# Antibody Fv design against the Campylobacterales regulatory protein MarR

Target, MarR: MSFCFNALKSSTLFNQIILESLEKEGFSNLSPSLLSIFAHLAESEPTSVSALANLLSVSRQAMHKSIKILEGSNYITLEKRPTNRKEKMVVLTDRGEELVQCALMTIAKTEEKMADFLGTEAFKLFIENQERLTLFLESISHSEP

Starting heavy and light chains, each numbered sequentially: VH: EVQLVESGGGLVQPGGSLRLSCAASEFPYGDYYMSWVRQAPGKGLEWVSVIRGEGKKKYADSVKGRFTISRDNSKNTLYLQMNSLRAEDTGVYYCARTDGFGRMYWGQGTLVTVSS VL: DIQMTQSPSSLSASVGDRVTITCQASQDISRFLNWYQQKPGKAPKLLIFDATSLETGVPSRFSASGSGTDFTFTISSLQPEDIATYYCHQLRRLRMTFGQGTRLEIK

This is the structural model for those sequences.
């Protein structure tokens, strides 16, 4: 089985683990595509809806739909910047931050189990190589500044 | 094992500024939060600020607008810029890291004294 | 912000006694609560994380229970080296908060 198919299968299984944990903790109306939005929001300054659509390689219509779901569930708010009133910035609410905290802890616990299963050194090497391959794949995607 | 060492404390007059530094032996990938927590003499622990990643920051209401948290991953260093200092900011300032399990580990602290 | 209320504020007990400290959150924090020990002049030391999990190297006489809003920390048989101030700490949100502390002394 190829690296590509294994990576897709692993991603699907990992998303299921995260979603099940979040549902158990009372976070509803989530999907794998919505989790991707939180991955970006957890690490970054607030960003615009347009920038998120571009970062996740989805249409503005698809992103608008996702944002509407997240806003309706009170995980995010849309805020205008004082310096640019045309842009609405996506900001995590307190509830959204609680969701992110739960997701990050679920990931850490799951990765500890993976390291126990493979051996700590083997898992560390796997992560290092995965990161190197991600950088390589980005370099051949022909992204221009 | 990550070691945390704070520096930059000292005596300063009200209205003054200090910049605290926290040197880590390394910033391993997967550290989720870096924080500053302070403790006034004879008092309890008070959270001051937190940073997750490079840009997600929060501040206690008592310091918001006066203090700025930042990190420089190339130098494995966390900073707290403290401006417009007040007497009630006096205390020991601890640098702390929180891992993905929520375990918080602390440096030894640096003393800040704000006195006229 | 989520308020954390510890009880008691101070406690005096004999070596060998069972010691219990409680912590109450102003709203549901699930299991996102830690307990710390702090000795005079030292940084806080993690004892319990994820509400009930004992940190590596912490003696088994320390334990904790609870979830939601009500949490309990227990020392089953007090030892002289357990003299310290103990804190609970919620990390349900980025804006974390600590209890006011419980000072434990030997009588």
């Amino acid at each position: 089985m190829s690296f590509c198919f294994n990576a897709l299968k692993s991603s699907t299984l990992f998303n299921q683990i995260i979603l099940e944990s979040l549902e158990k903790e009372g976070f509803s109306n989530l999907s794998p595509s919505l989790l991707s939005i939180f991955a970006h929001l957890a690490e970054s300054e607030p960003t615009s809806v347009s920038a998120l659509a571009n970062l996740l390689s989805v249409s503005r219509q698809a992103m608008h739909k996702s944002i509407k779901i997240l806003e309706g569930s009170n995980y995010i708010t849309l805020e205008k910047r004082p310096t640019n009133r045309k842009e609405k910035m996506v900001v995590l609410t307190d509830r959204g931050e609680e969701l992110v905290q739960c997701a990050l802890m679920t990931i850490a616990k799951t990765e500890e189990k993976m390291a126990d299963f493979l051996g700590t050194e083997a898992f560390k090497l796997f992560i290092e190589n995965q990161e190197r391959l991600t950088l390589f794949l980005e370099s051949i995607s022909h992204s221009e500044p | 094992e990550v070691q945390l060492v704070e520096s930059g404390g000292g005596l300063v007059q009200p209205g003054g500024s200090l910049r605290l530094s926290c040197a880590a032996s390394e910033f391993p990938y997967g550290d989720y939060y870096m924080s500053w927590v302070r403790q006034a003499p004879g008092k309890g622990l008070e959270w001051v600020s937190v940073i997750r990643g490079e840009g997600k920051k929060k501040y206690a209401d008592s310091v918001k607008g006066r203090f700025t948290i930042s990190r420089d991953n190339s130098k494995n260093t966390l900073y707290l810029q403290m401006n417009s200092l007040r007497a009630e900011d006096t205390g020991v300032y601890y640098c702390a890291r929180t891992d993905g399990f929520g375990r918080m580990y602390w440096g030894q602290g640096t003393l800040v004294t704000v006195s006229s | 912000d989520i308020q954390m209320t510890q009880s008691p504020s101070s406690l005096s007990a004999s070596v060998g006694d069972r010691v219990t400290i409680t912590c109450q959150a102003s709203q549901d924090i699930s299991r996102f609560l830690n307990w710390y020990q702090q000795k005079p002049g030292k940084a806080p030391k993690l004892l319990i994380f994820d509400a009930t999990s004992l940190e590596t190297g912490v003696p088994s006489r320390f334990s904790a229970s609870g979830s939601g809003t009500d949490f309990t920390f227990t020392i089953s048989s007090l030892q002289p080296e357990d003299i310290a101030t103990y804190y609970c700490h919620q990390l349900r949100r980025l804006r974390m908060t600590f209890g006011q502390g419980t000072r434990l002394e030997i009588k």

All structures and replacement effects here are computed predictions, not measurements.

## 1. Light p.Arg92His and p.Arg93His

The light p.Arg92His, p.Arg93His variant is a drop, predicted to bind the target far worse. In the starting design, these CDR-L3 arginines face an acidic stretch of target helix: Arg92 forms a salt bridge with Glu98, and Arg93 with Asp94 and Glu98. The candidate has no reliable modelled placement. Histidine is shorter and mostly uncharged, so it probably cannot sustain this pairing.

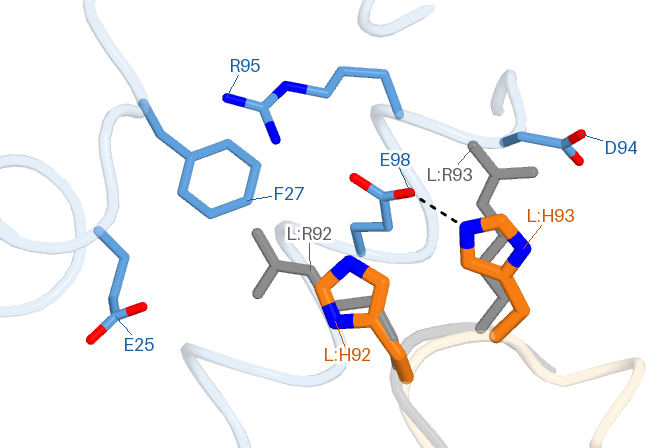
Light p.Arg92His and p.Arg93His near target Asp94, Arg95 and Glu98, with old side chains gray, new ones orange and target residues blue. Each close-up shows one of several predicted models, with close polar atoms joined by dashes; some don't hold up in repeat predictions, and the text doesn't count them.

## 2. Heavy p.Lys56Trp

Against the target, heavy p.Lys56Trp performs better in prediction than the starting design. Lys56 in CDR-H2 forms a salt bridge with target Glu97, whereas tryptophan rests against Glu97 and the strand residue Leu92. Covering nonpolar surface with a broad ring seems worth more here than the charge pair. This candidate becomes the working design.

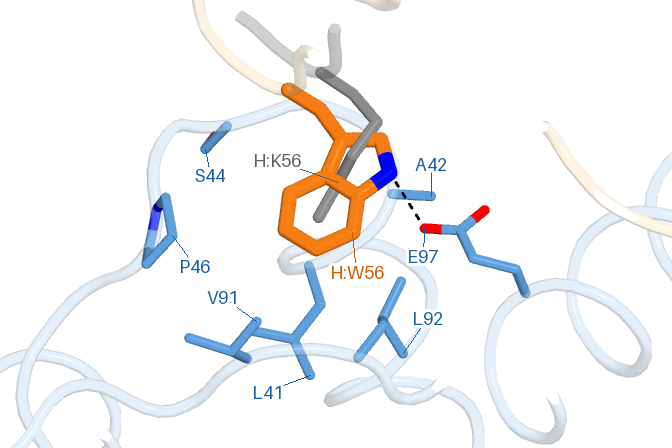
Heavy p.Lys56Trp beside target Ala42, Leu92 and Glu97.

## 3. Heavy p.Trp56Met and p.Gly100Ile

If heavy p.Trp56Met with p.Gly100Ile is tested, it should come out behind the working design. Methionine leaves target Leu92 and Glu97 for Glu43. In CDR-H3, isoleucine settles against target Leu104, Met105 and Ala108, which glycine only grazes. Hydrogen bonds from heavy Tyr33 to target Gln101 and light Ser30 to target Glu25 disappear. Losing the ring may matter, but the replacements' effects cannot be separated.

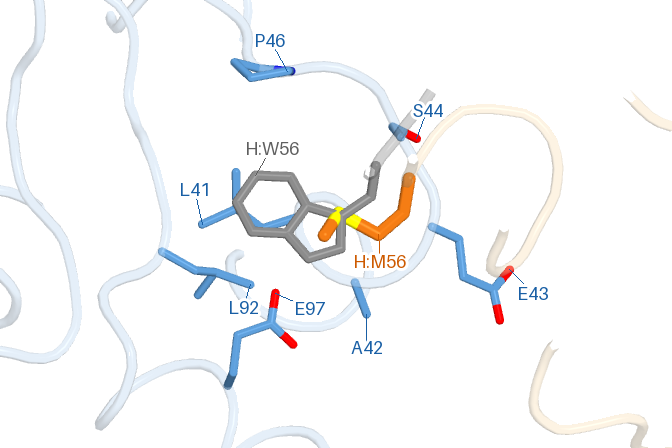
Heavy p.Trp56Met near target Glu43, Leu92 and Glu97.

## 4. Heavy p.Phe101Ile and light p.Arg93Ser

With heavy p.Phe101Ile and light p.Arg93Ser, predicted binding weakens sharply. Phe101 in CDR-H3 lies across target Met105, Ala108, Lys109 and Glu112, while isoleucine keeps only Ala108 and Lys109. Serine, short and neutral, gives up the salt bridges to target Asp94 and Glu98 and finds no lasting partner. That lost charge pairing is a plausible cause, though it is not isolated here.

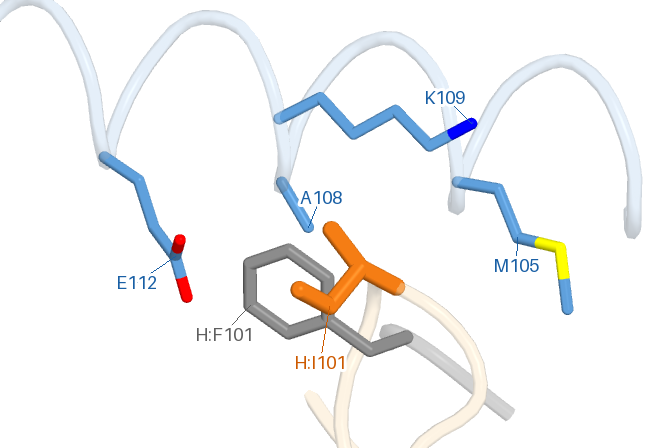
Heavy p.Phe101Ile beside target Met105, Ala108, Lys109 and Glu112.

## 5. Light p.Asp50Gln and p.Arg93Lys

Within the binder, light p.Asp50Gln with p.Arg93Lys greatly decreases predicted affinity for the target. Neutral glutamine in CDR-L2 loses the salt bridge to target Lys109 and only brushes Met105. Lys93 retains the salt bridges to target Asp94 and Glu98, but not arginine's close packing. The hydrogen bonds of heavy Tyr33 and light Ser30 also go. Keeping a positive charge at light 93 is not enough in this combination.

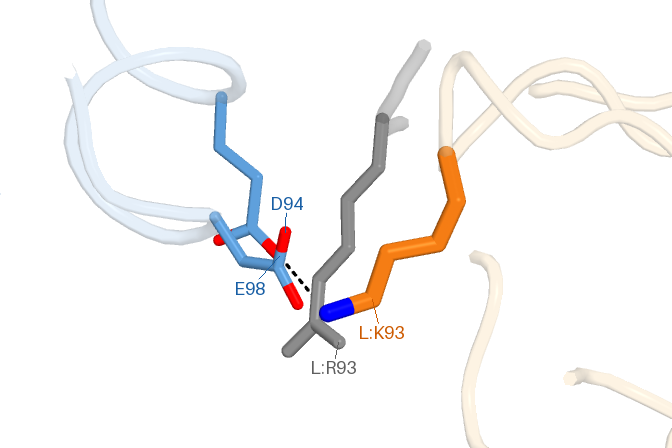
Light p.Arg93Lys facing target Asp94 and Glu98.

## 6. Heavy p.Glu54Arg and light p.Arg93Leu

The modelled interface after heavy p.Glu54Arg and light p.Arg93Leu is plausibly much less stable. In CDR-H2, a backbone hydrogen bond to target Glu43 gives way to arginine lying against Glu45. Leu93 cannot form salt bridges and hardly reaches target Glu98. Heavy Tyr33 and light Ser30 again lose their hydrogen bonds, so the disturbance extends beyond the replaced positions.

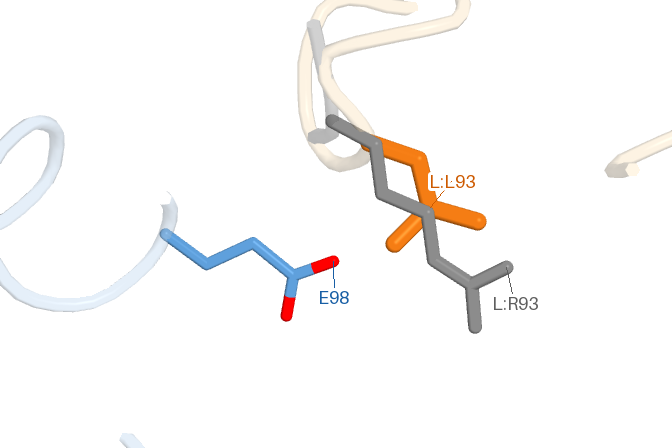
Light p.Arg93Leu near target Glu98, with the old binder laid onto the new pose.

## 7. Heavy p.Gly100Leu

The heavy p.Gly100Leu variant brings no predicted gain and no loss. Leucine turns glycine's glancing approach into hydrophobic contact with target Leu104 and Ala108. There is evidently room for it in the model, but the contacts do not explain why filling that room brings no benefit. The working design keeps glycine.

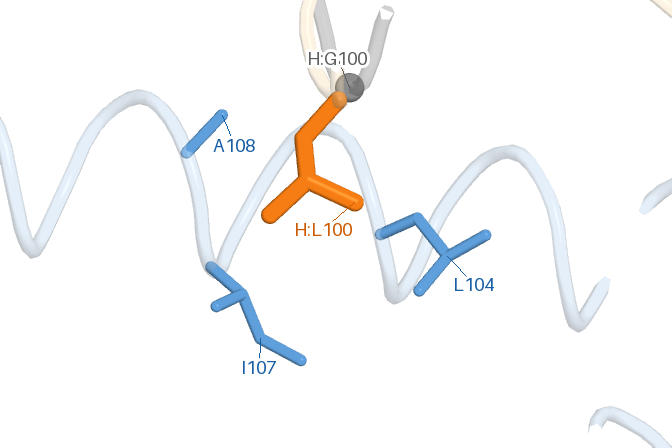
Heavy p.Gly100Leu beside target Leu104, Ile107 and Ala108.

## 8. Light p.Arg93Tyr

Against the target, light p.Arg93Tyr is predicted to perform far worse than the working design. Tyrosine only skims target Glu98, where arginine nestles against Asp94 and Glu98 and pairs with their charges. This lone replacement shows that losing Arg93 can suffice for a large setback. The acidic patch apparently needs something that a bulky neutral ring cannot supply.

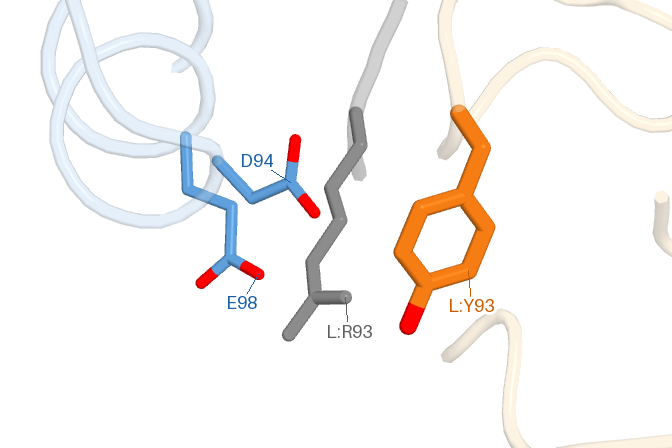
Light p.Arg93Tyr facing target Asp94 and Glu98.

## 9. Heavy p.Gly55Ala and p.Gly100Leu

If heavy p.Gly55Ala with p.Gly100Leu is tested, it should trail the working design. Alanine in CDR-H2 meets the target loop residue Glu45, which glycine scarcely contacts, and Leu100 again sits against target Leu104 and Ala108. Since p.Gly100Leu alone is neutral, suspicion falls on alanine or the combination. A methyl group may be a poor partner for this polar loop.

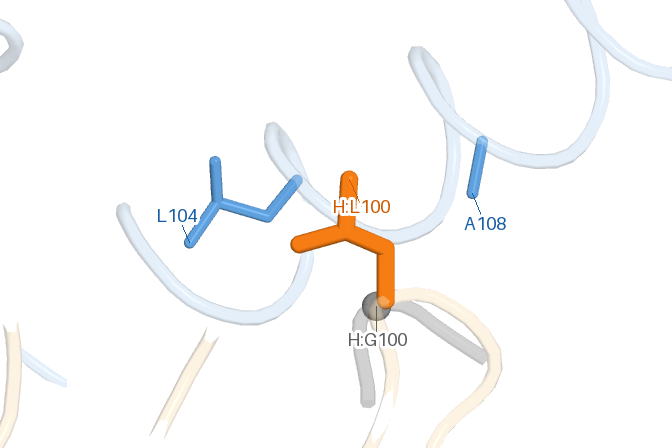
Heavy p.Gly100Leu near target Leu104 and Ala108.

## 10. Light p.Phe32Ile and p.Leu94Ser

With light p.Phe32Ile and p.Leu94Ser, predicted binding holds steady. Phe32 in CDR-L1 covers target Gln101, Cys102 and Met105, while the smaller isoleucine keeps only Met105. In CDR-L3, serine makes a hydrogen bond to target Glu97, which leucine merely approaches. The loss and gain may cancel, or both may be minor. Neither replacement is carried forward.

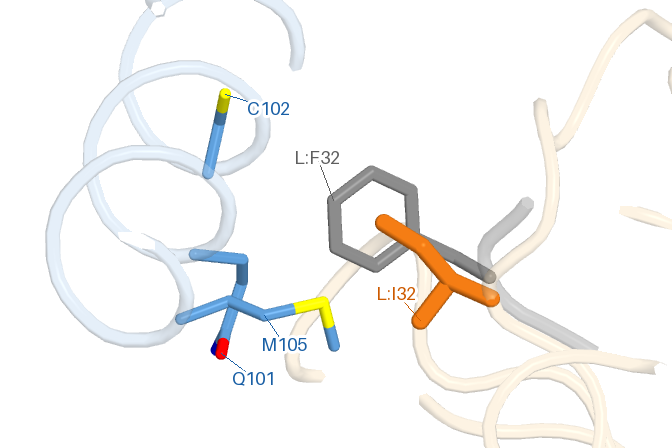
Light p.Phe32Ile beside target Gln101, Cys102 and Met105.

## 11. Heavy p.Gly53Thr and p.Gly100Ser

Together, heavy p.Gly53Thr and p.Gly100Ser decrease the binder's predicted affinity. Threonine in CDR-H2 adds contact with target Glu43, while serine, like glycine, stays at the fringe of target Leu104, Met105 and Ala108. Target Gln101 loses its hydrogen bonds to heavy Tyr33 and the light Leu91 backbone. Replacing flexible glycines may reshape the loops enough to disturb these bonds.

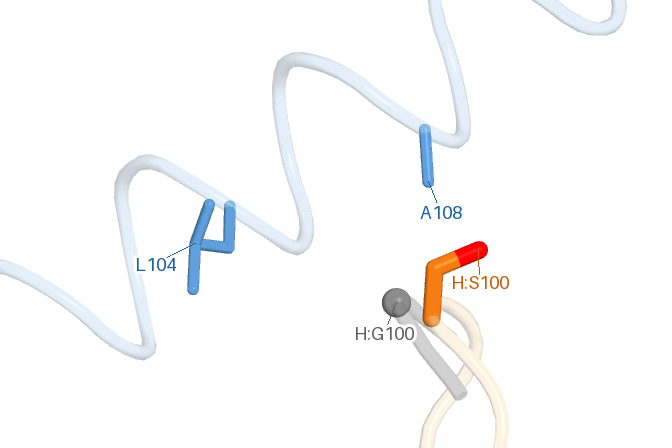
Heavy p.Gly100Ser near target Leu104 and Ala108.

## 12. Heavy p.Arg52Ala and light p.Ser30Asp

After heavy p.Arg52Ala and light p.Ser30Asp, the modelled interface is plausibly less stable. Alanine removes the CDR-H2 arginine's hydrogen bond to the target Ala42 backbone. In CDR-L1, aspartate trades a hydrogen bond to target Glu25 for likely repulsion between negative charges. The binder shifts: heavy Trp56 finds target Phe38, Leu41 and Leu104, while heavy Phe101 leaves Ala108 and Glu112. Either replacement could drive this movement.

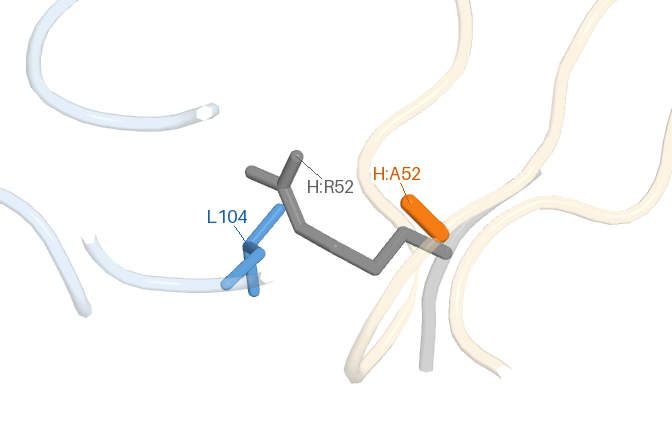
Heavy p.Arg52Ala near target Leu104, with the old binder laid onto the new pose.

## 13. Heavy p.Trp56Tyr and p.Phe101Leu

The heavy p.Trp56Tyr, p.Phe101Leu variant is a keeper, predicted to bind the target better. Tyrosine preserves contact with target Leu92 and Glu97, extends to Ala42 and Glu43, and hydrogen-bonds to Glu97. Leucine holds target Ala108 and Lys109 but releases Met105 and Glu112. Heavy Arg52 also gains a hydrogen bond to target Gln101. A ring with a hydroxyl seems suited to the mixed surface around Leu92 and Glu97, though the credit cannot be divided. Both replacements enter the working design.

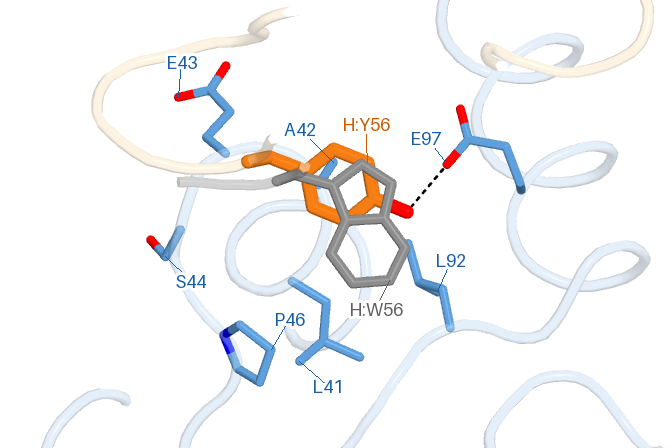
Heavy p.Trp56Tyr among target Ala42, Glu43, Leu92 and Glu97.

## 14. Heavy p.Tyr29Phe and p.Gly100Ser

Heavy p.Tyr29Phe with p.Gly100Ser performs far worse in prediction than the working design. Tyr29 in CDR-H1 leans on target Phe123, but phenylalanine, lacking only the hydroxyl, makes no persistent contact. Ser100 adds little. Hydrogen bonds from heavy Tyr33 and Arg52 to target Gln101 vanish, as does that from light Ser30 to target Glu25. The local contacts do not explain so broad a response to such small changes.

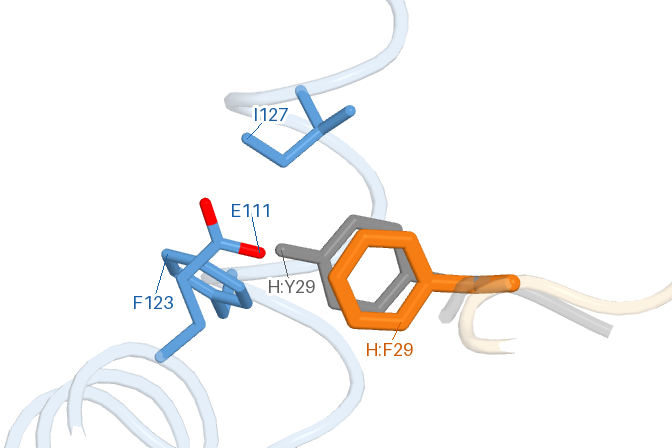
Heavy p.Tyr29Phe near target Glu111, Phe123 and Ile127.

## 15. Heavy p.Tyr29Trp and p.Arg52Trp

If heavy p.Tyr29Trp with p.Arg52Trp is tested, it should fall far behind the working design. Beforehand, Tyr29 touches target Phe123, and Arg52 forms a salt bridge with target Glu97 and hydrogen bonds to Gln101 and the Ala42 backbone. Afterwards, no dependable binding arrangement emerges. A rigid, neutral tryptophan is unlikely to reproduce arginine's polar network, and the added bulk at heavy 29 may contribute.

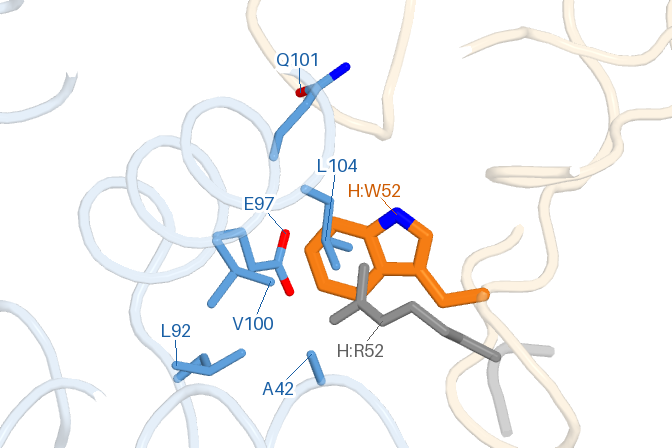
Heavy p.Arg52Trp amid target Ala42, Glu97, Gln101 and Leu104.

## 16. Heavy p.Tyr32Trp and light p.Arg93Lys

With heavy p.Tyr32Trp and light p.Arg93Lys, predicted binding weakens greatly. Tryptophan in CDR-H1 reaches target Leu104 and Met105, where tyrosine has no steady partner. Lysine again keeps the salt bridges to target Asp94 and Glu98 without the packing. The light Arg92 backbone gains a hydrogen bond to target Gln101, but heavy Tyr33, heavy Arg52 and light Ser30 lose hydrogen bonds. Arginine's flat guanidinium group may matter beyond its charge, although lysine is never tried alone.

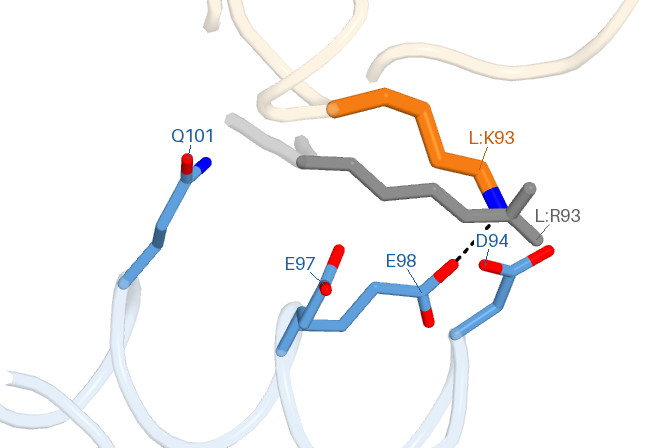
Light p.Arg93Lys near target Asp94, Glu97, Glu98 and Gln101.

## 17. Heavy p.Gly55Ser and p.Leu101Asp

Within the binder, heavy p.Gly55Ser with p.Leu101Asp increases predicted affinity for the target. Ser55 keeps glycine's backbone hydrogen bond to target Glu43 and bonds to the Glu45 backbone through both its own backbone and its hydroxyl, which alanine lacks. Heavy Tyr56 also gains a backbone bond to Glu43. Aspartate gives up leucine's packing against target Ala108 and Lys109. Tighter CDR-H2 pairing may explain the gain, but neither replacement is isolated. Both are carried forward.

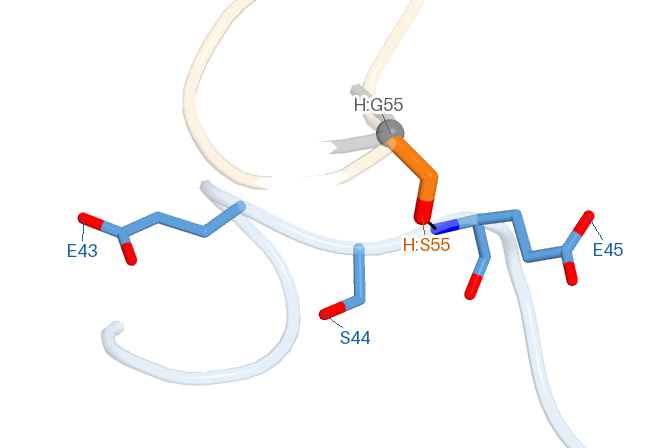
Heavy p.Gly55Ser alongside target Glu43, Ser44 and Glu45.

## The final design

Candidate 17 is the best overall, with a confidently modelled interface and far better predicted binding than the start. It carries heavy p.Gly55Ser, p.Lys56Tyr and p.Phe101Asp, with the light chain unchanged.

Final sequences: VH: EVQLVESGGGLVQPGGSLRLSCAASEFPYGDYYMSWVRQAPGKGLEWVSVIRGESYKKYADSVKGRFTISRDNSKNTLYLQMNSLRAEDTGVYYCARTDGDGRMYWGQGTLVTVSS VL: DIQMTQSPSSLSASVGDRVTITCQASQDISRFLNWYQQKPGKAPKLLIFDATSLETGVPSRFSASGSGTDFTFTISSLQPEDIATYYCHQLRRLRMTFGQGTRLEIK

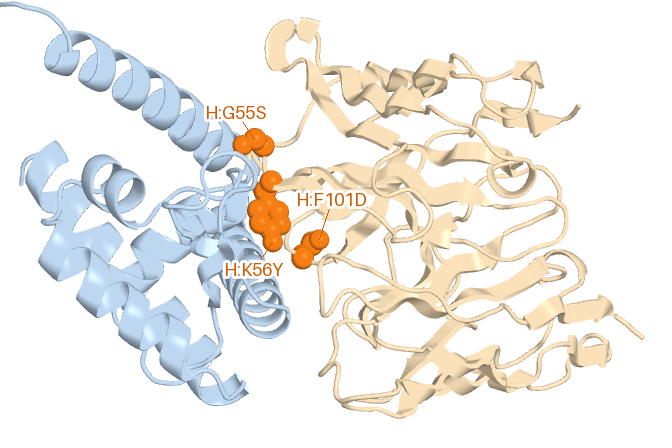
The final complex, with the target pale blue, the binder pale orange and side chains that differ from the start as orange spheres.

## What this target wants from a binder

The predictions favor arginine at light 93, facing target Asp94 and Glu98. Every candidate replacing it fares far worse, including those with lysine. They also favor an aromatic at heavy 56 against target Leu92 and Glu97, with the best design combining tyrosine there and serine at heavy 55, bonded to the target backbone at Glu43 and Glu45.

Target Gln101 is a hub for hydrogen bonds from heavy Tyr33, heavy Arg52 and the light Leu91 backbone, and several weaker candidates disrupt them. The predictions also support keeping heavy Tyr29 against target Phe123, light Asp50 opposite target Lys109 and neutral light Ser30 beside target Glu25, though these are only changed in combinations.

Heavy 101 appears not to need a large hydrophobic side chain, and added bulk at heavy 100 brings no predicted benefit. Above all, the predictions argue against replacing light Arg93, placing a negative charge beside target Glu25, or trading established polar bonds around Gln101 for extra hydrophobic contact.